Substitutions in a minibinder against single-stranded DNA-binding protein

The target was single-stranded DNA-binding protein from Pseudomonadota.

Target sequence: MASINTFTIVGNVTKDVELRYTPSGTPSVTFTVAVDNVYFDRDGKKHEETDFIPVTTYGKQAENDAKFLKKGSTVAVMGRIRSWYKQAERKGGFNFEAERVQYLGRPSGNRAGGDAGQQQQGPGNAEHDDWMRDYDSTEQAGQGRR

Starting minibinder sequence: GEIVSVEMRYKQGPPDRDYSKLAMKLYDENGKEYLVMLEQDGDRMKLVYKDDDEVIEYDGIMSDEQKEAAYRQMNKLMDTADLDAWKAYLRSLQ

Predicted structure:
Amino acid sequence: MASINTFTIVGNVTKDVELRYTPSGTPSVTFTVAVDNVYFDRDGKKHEETDFIPVTTYGKQAENDAKFLKKGSTVAVMGRIRSWYKQAERKGGFNFEAERVQYLGRPSGNRAGGDAGQQQQGPGNAEHDDWMRDYDSTEQAGQGRR
Amino acid sequence: GEIVSVEMRYKQGPPDRDYSKLAMKLYDENGKEYLVMLEQDGDRMKLVYKDDDEVIEYDGIMSDEQKEAAYRQMNKLMDTADLDAWKAYLRSLQ
């Protein structure tokens, strides 16, 4: 049971994707998903942010992604996050490895049944949307220049 | 309580800056919330645990070995939801 090592995002692909190959010949695609967020600060001021999540796919999924994804495509992605550190390179980071990519398609909008049951994200921000602000240590120091 | 949901936020720096940040807000079956975070900026590491009752933080310079351990502990937390282990690790850095 990987109870918390899972991510689920829905958003829009930010640019056309390219199919690449690993040194071993495995197809690979990395694409960025723009995920919009809205939160309110302590003064009640509304803030809108976009998170850019780099997603990596391999094999047949990567071939399909290269075939069907284009800038603006809406996707749902589920997968796992893996942290890594390479001591020889003195670098660490996080990989967002997709286990499933669902193409939500163009806004041609083919809905079956009532759409009230389609919502999965309704209670996700009940805890207060600015929780990350309290722990964003670089926000006030001009985070774009660091 | 048993963790039943997680919300995550991720930031990555530009290619010429060794920066990354993963924050998680966890909720247990009783609705209690927990915040954990790992942020790297070069050799500087910030690690956080927070709930309603306490905040445990590390913010300082780490060697390569210490950074590797921090990422390993975060990976363990993501795989197991063992918040007590995360807290114990942070306390060991104090």

All structures and changes in binding described here were predicted by computation, and none was checked by measurement.

The first design made the substitution S20T in the binder's second strand, where the serine lay against the target's F94. The S20T variant was predicted to gain affinity over the starting sequence, and it became the baseline. The threonine only grazed target G92, G93 and F94, while binder M8 picked up a contact with target F7. Threonine generally suits a strand better than serine, so it may have steadied the binder's sheet; its own light contacts hardly explained the gain.

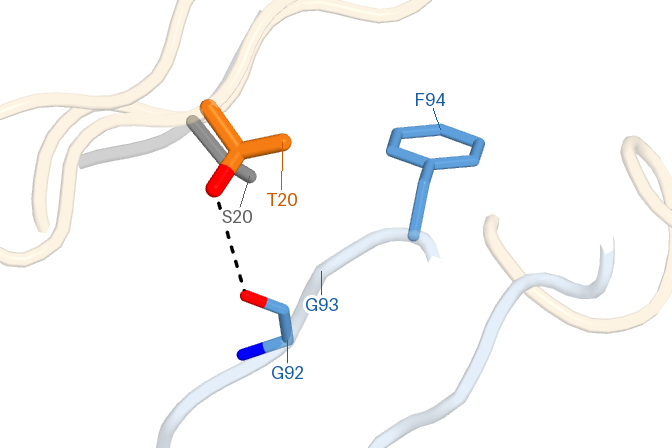
S20T beside target G92, G93 and F94, with the old side chain in gray, the new one in orange and the target's residues in blue. Dashes in these pictures mark polar contacts in a single prediction; the text counts only contacts that most of the models share.

Binder L35, on the third strand, rested against W131 and Y135 in a helical part of the target, and the next design carried L35F. With this substitution the modelled complex seemed more loosely bound than the baseline, so leucine stayed. The phenylalanine met the same aromatic residues, and binder M8 lost touch with target F7. The larger ring found no new partner and perhaps fitted the space less comfortably.

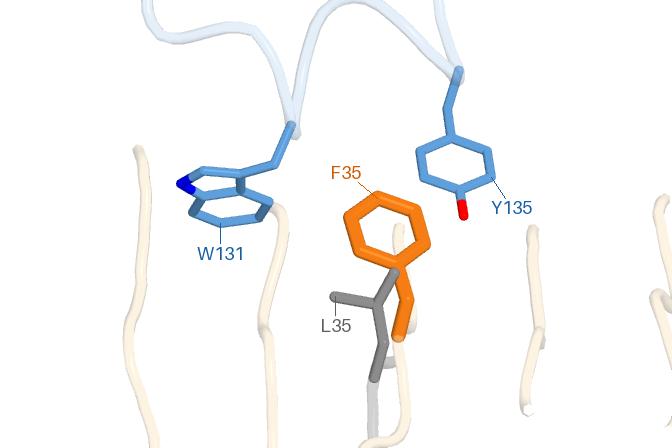
L35F with target W131 and Y135.

D64Q and M78H came together in the binder's first helix. D64 had hydrogen-bonded to target Y85, touched Q87 and formed a salt bridge with R90. Binder M78 had lain against target N5, I81 and F94, with a main-chain hydrogen bond to N5. Against the baseline, the pair was predicted to make a far poorer binder, and it was dropped. The variant could not be placed reliably on the target. Losing the salt bridge or putting a polar ring among hydrophobic side chains could each have been responsible.

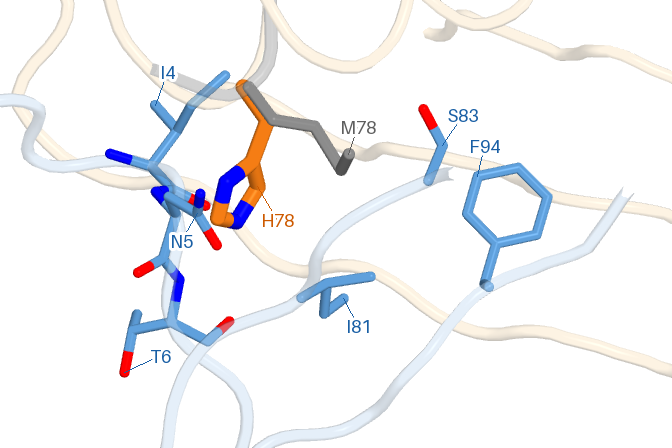
M78H laid onto the earlier design's pose, near target I4, N5, I81 and F94.

M78L then changed that methionine alone, at its contact with target N5, I81 and F94. Predicted affinity after M78L was about unchanged, and the baseline kept methionine. Leucine retained only the contact with I81, without the main-chain bond to N5. Binder M8, L26 and K50 also lost their respective contacts with target F7, I4 and Y135. That these losses cost so little suggested that a hydrophobic side chain against I81 supplied much of what this position needed.

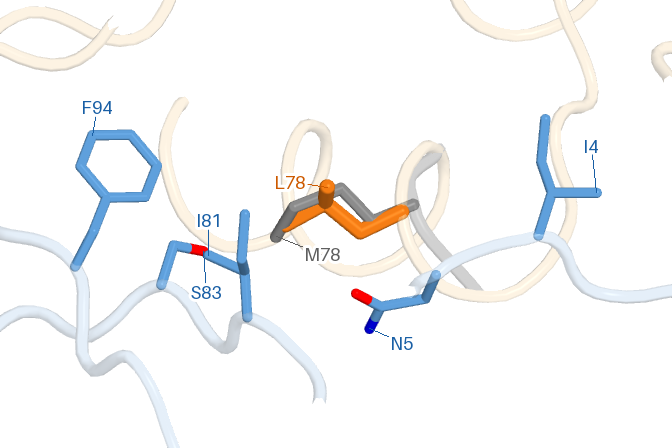
M78L among target I4, N5, I81 and F94.

E7Q removed a negative charge from the binder's first strand, where the glutamate only brushed target W131. Once E7Q was in the sequence, computed affinity was lower than the baseline's, and it was not kept. Glutamine brushed W131 just as lightly. Binder M78 gained a contact with target S83, but binder R9 lost its salt bridge to target D51, and binder M8 and L26 came away from target F7 and I4. The cost therefore looked indirect, perhaps a small rearrangement of the neighboring interface.

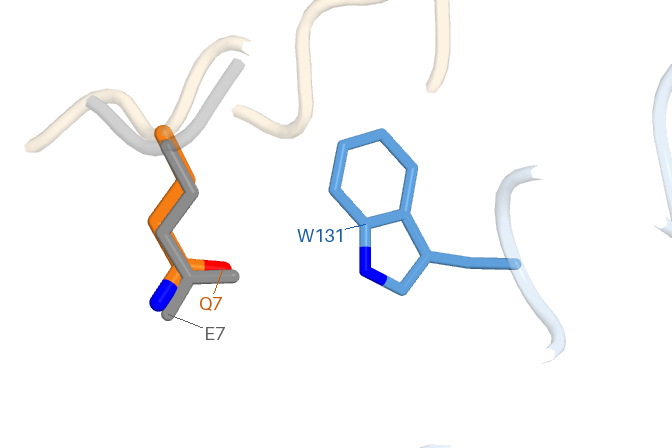
E7Q next to target W131.

Another design combined L26H, on the binder's second strand, with L35R. L26 had touched target I4, and L35 had sat against target W131 and Y135. The predicted effect on binding, judged against the baseline, was a large reduction, and both leucines stayed. No dependable bound arrangement emerged. Each substitution put a polar or charged group into a hydrophobic contact, a plausible cause, though their shares could not be separated.

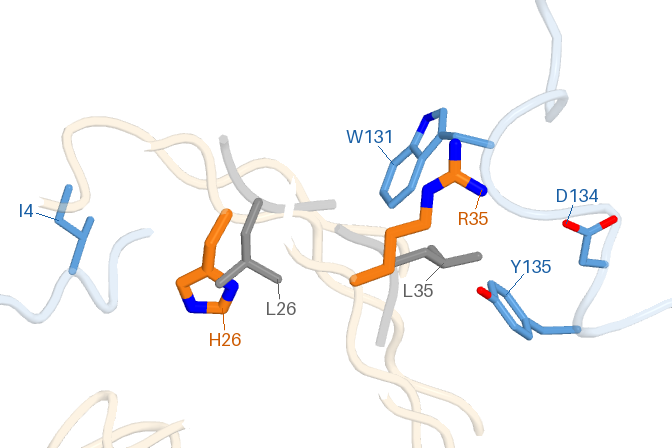
L35R and L26H with target I4, W131, D134 and Y135.

E7R and Y10W both fell on the binder's first strand. E7 had made only its glancing contact with target W131, whereas Y10 had nestled among target I53, P54, F94 and F96. This variant was predicted to lose a great deal of affinity relative to the baseline and was set aside. Its position on the target was too uncertain to read contacts from. Tryptophan may have been too bulky for the tyrosine's site, but the charge reversal could also have mattered, since merely neutralizing E7 had been unfavorable.

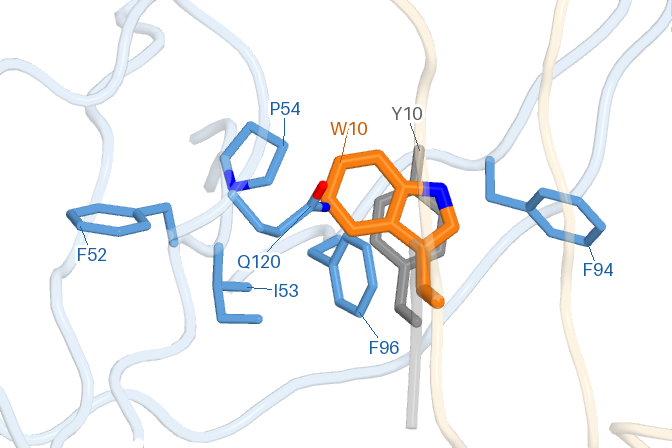
Y10W among target I53, P54, F94 and F96.

M78Q put an amide of similar length in place of the binder methionine that touched target N5, I81 and F94. With M78Q, the modelled complex seemed far more loosely bound than the baseline, and methionine was retained. The model gave no trustworthy placement, but here a single substitution was responsible. Since leucine had been tolerated and glutamine was not, the likely requirement was hydrophobicity: burying an amide beside I81 and F94 would strip away its water with little in return.

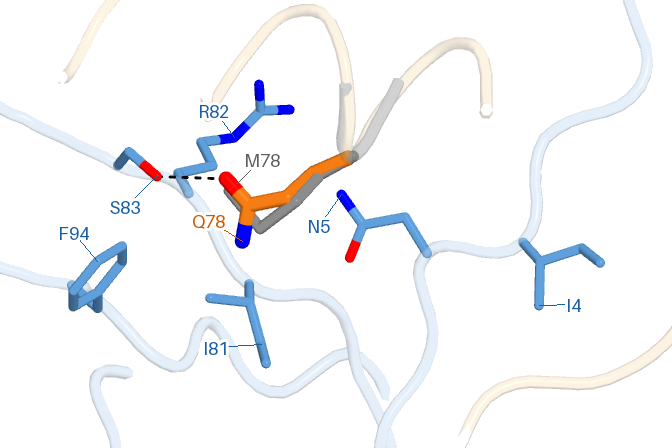
M78Q with target N5, I81, S83 and F94.

One residue along the helix, binder D79 hydrogen-bonded to target N5 and formed a salt bridge with R82; the substitution here was D79N. Against the baseline, D79N was predicted to give a better binder, and it joined S20T in the new baseline. Asparagine kept the bond to N5 and gave up the salt bridge. Elsewhere, binder D18 came against target K91, and binder M8 left target I81. A neutral amide may have been cheaper to bury than a carboxylate, although the contacts alone did not account for the gain.

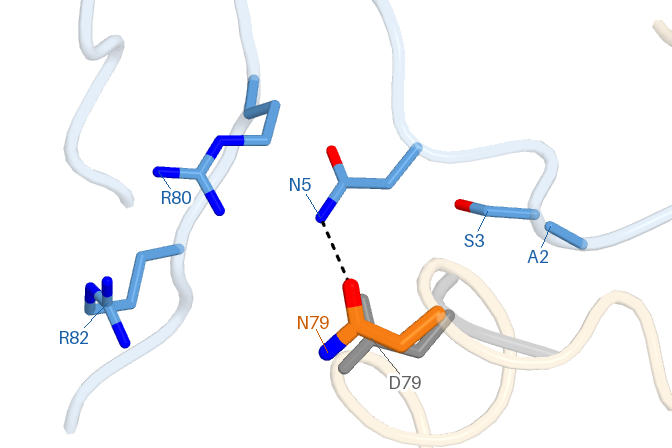
D79N near target S3, N5, R80 and R82.

Y71F removed a hydroxyl from the binder's first helix. The tyrosine had lain across target S83, Y85, G92, G93 and F94, with its backbone hydrogen-bonded to S83. Predicted affinity after Y71F was sharply reduced from the baseline, so tyrosine stayed. Phenylalanine preserved the backbone bond and all the packing except that on S83, and the backbone of binder N75 gained a bond to that same serine. The hydroxyl evidently mattered to the prediction, but these modest contact changes did not explain so large a loss.

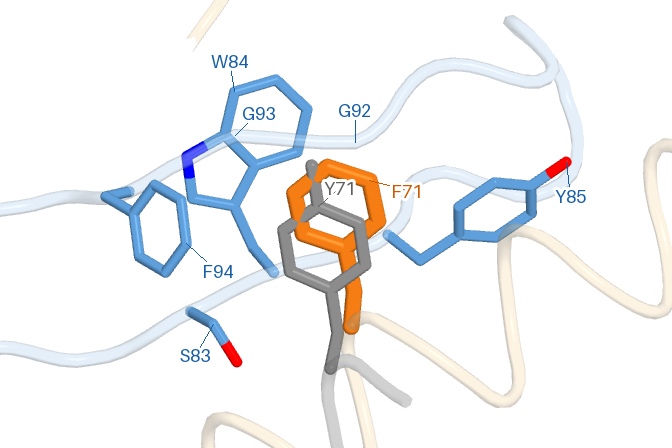
Y71F against target S83, Y85, G92, G93 and F94.

The next design paired D18P, in a binder loop, with N75Q, in the first helix. D18 had touched target K91 and formed a salt bridge with it, and N75 had hydrogen-bonded to the backbone of target S83. Once both were in the sequence, affinity was predicted to be higher, and they were carried forward with S20T and D79N.

Proline still leaned on target K91, without the salt bridge. Glutamine bonded to the backbone of target I81 and S83 and to the S83 side chain, and lay against R82 and S83. Binder T20 also settled on target G93, while binder Q40 and Y71 gained bonds to the target backbone at R90 and G92, respectively. Glutamine's extra reach probably suited this target strand, and proline may have stiffened the binder's loop, but neither was tested alone.

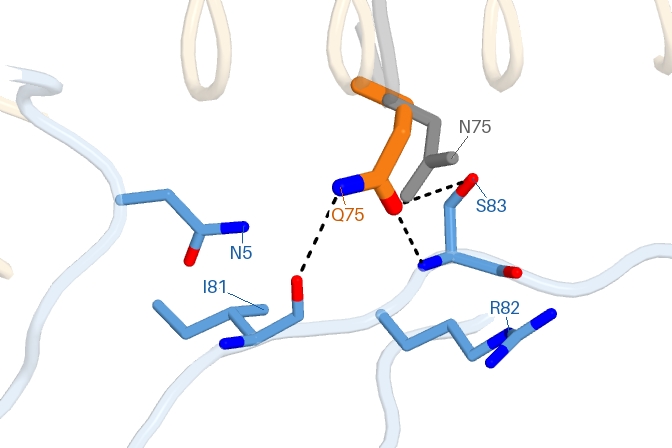
N75Q alongside target I81, R82 and S83.

E7S and R9I altered the binder's first strand. In the new baseline, E7 skimmed target Q121, G122, N125 and W131, while R9 lay against target N37, D51, W131 and M132 and formed salt bridges with E49 and D51. The computed effect on binding was a large reduction, and the pair was discarded. Serine made no persistent contact, and isoleucine kept only M132. Among other shifts, binder Y10 lost target P54, and binder K11 traded its salt bridge with target D136 for one with D51. Losing arginine's charge and reach seemed the likeliest cause, though E7S may have contributed.

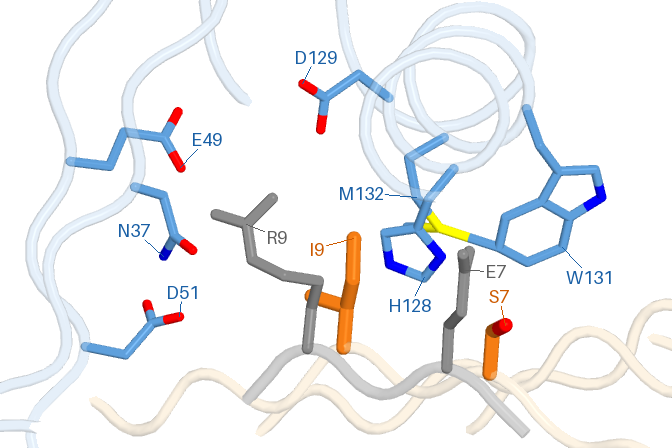
R9I and E7S with target N37, E49, D51, W131 and M132.

K25G and M78F followed. Binder K25, on the second strand, had rested on target W131. Binder M78 had touched target N5, I81 and F94, its backbone now bonding to S3, I4 and N5. The variant was predicted to lose affinity against the baseline and was not kept. Phenylalanine reproduced the methionine's contacts, whereas glycine scarcely reached W131. Contacts also shifted elsewhere, with binder E7 gaining target W131 and binder K21 and L26 losing target M132 and I4. Glycine removed packing and tends to weaken strands, making it the more obvious suspect, but a cost from the bulkier ring could not be excluded.

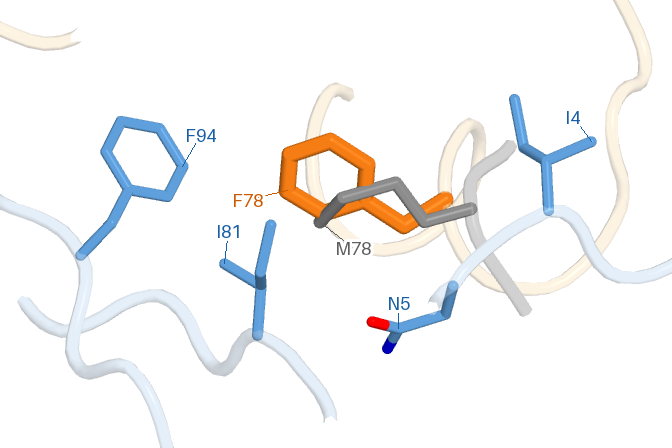
M78F among target I4, N5, I81 and F94.

R9L was then combined with K46M. Binder R9 had linked the target's acidic E49 and D51 with its W131 and M132, while binder K46, on the fourth strand, had only grazed target Y135. With these substitutions the modelled complex seemed much more loosely bound, and the baseline stood. No reliable binding geometry was found. Both designs that replaced R9 with a branched hydrophobic residue had fared badly, which pointed to a need for the arginine, although each carried a second substitution.

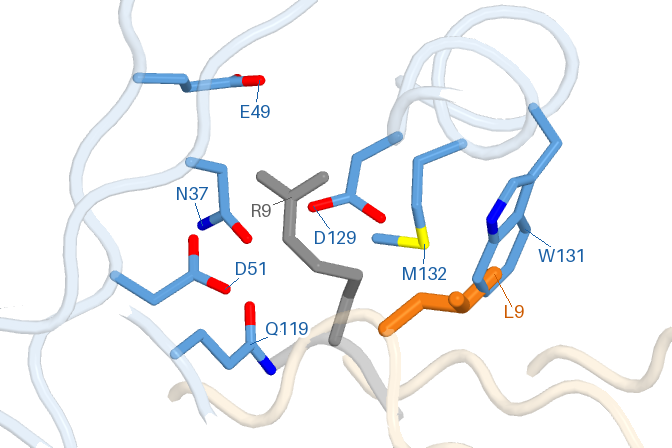
R9L laid onto the earlier design's pose, near target E49, D51, W131 and M132.

E39Y replaced a glutamate on the binder's third strand that hydrogen-bonded to both the backbone and the side chain of target S137. Against the baseline, E39Y was predicted to leave a poorer binder, so glutamate stayed. Tyrosine found no lasting partner, and the binder shifted on the target. Binder P18 and T20 gained hydrogen bonds to target K91, but binder R9 lost its packing on target N37 and D51, and binder K11 its salt bridge to target D136. The carboxylate had probably helped to hold that target loop in register.

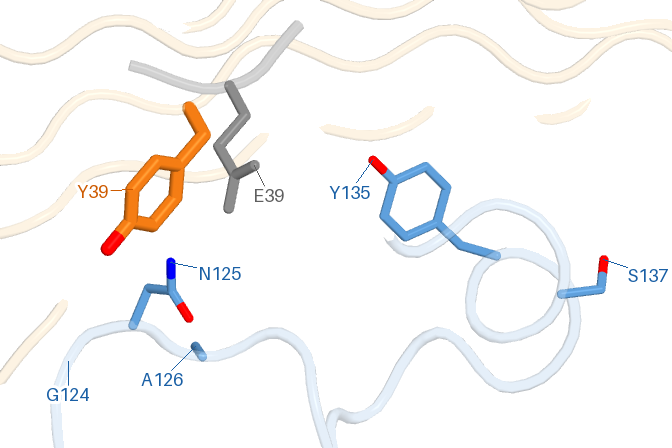
E39Y near target N125, Y135 and S137.

D59T changed a residue on the binder's fifth strand that had no consistent contact with the target. Predicted affinity after D59T was essentially unchanged, and the baseline was retained. Threonine likewise stayed clear of the target. Some contacts changed elsewhere, with binder K11 switching from target D136 to D51 and binder E68 losing its bond to target Q87. The neutral result fitted a position outside the interface.

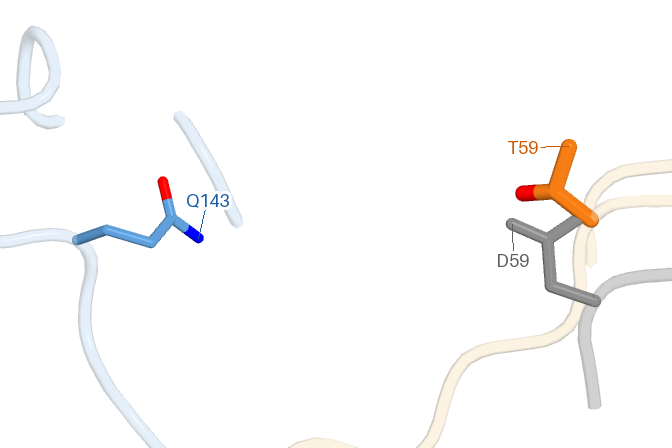
D59T with target Q143.

The best design overall carried D18P, S20T, N75Q and D79N. It was predicted to bind far better than the starting minibinder, and its interface was modelled with confidence.

Final minibinder sequence: GEIVSVEMRYKQGPPDRPYTKLAMKLYDENGKEYLVMLEQDGDRMKLVYKDDDEVIEYDGIMSDEQKEAAYRQMQKLMNTADLDAWKAYLRSLQ

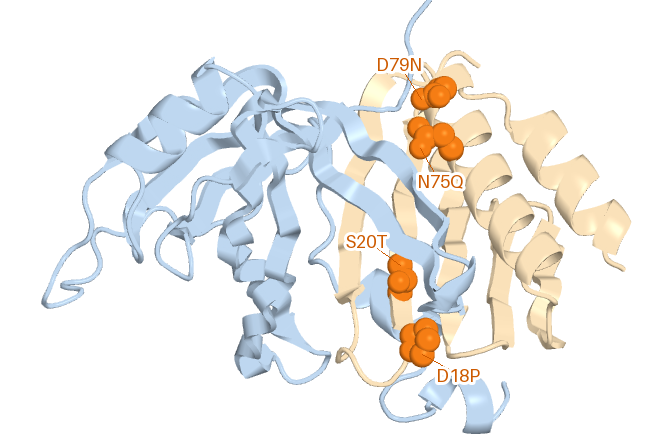
The whole final complex, with the target in pale blue, the binder in pale orange and the side chains that differ from the start as orange spheres.

Taken together, the predictions favored a binder that covered the target's hydrophobic patches with well-fitted side chains. Binder Y10 lay among target I53, P54, F94 and F96, binder L26 against target I4, and binder L35 against target W131 and Y135, where leucine did better than phenylalanine. Binder position 78, beside target I81, called for a hydrophobic residue, with methionine and leucine about equal.

Around that packing, the predictions favored particular polar groups on the binder: tyrosine with its hydroxyl at 71, threonine at 20, a neutral amide at 79 facing target N5, and glutamate both at 39, facing target S137, and at 7, despite its slight contact. Support for arginine at 9 against target E49 and D51, and for glutamine at 75 along the target's I81 to S83 strand together with proline at 18, came only from paired substitutions. The changes to avoid were polar residues in the hydrophobic contacts, removal of the Y71 hydroxyl and aromatic rings at binder positions 35 and 39, and, less certainly, loss of R9, tryptophan at 10 or glycine at 25.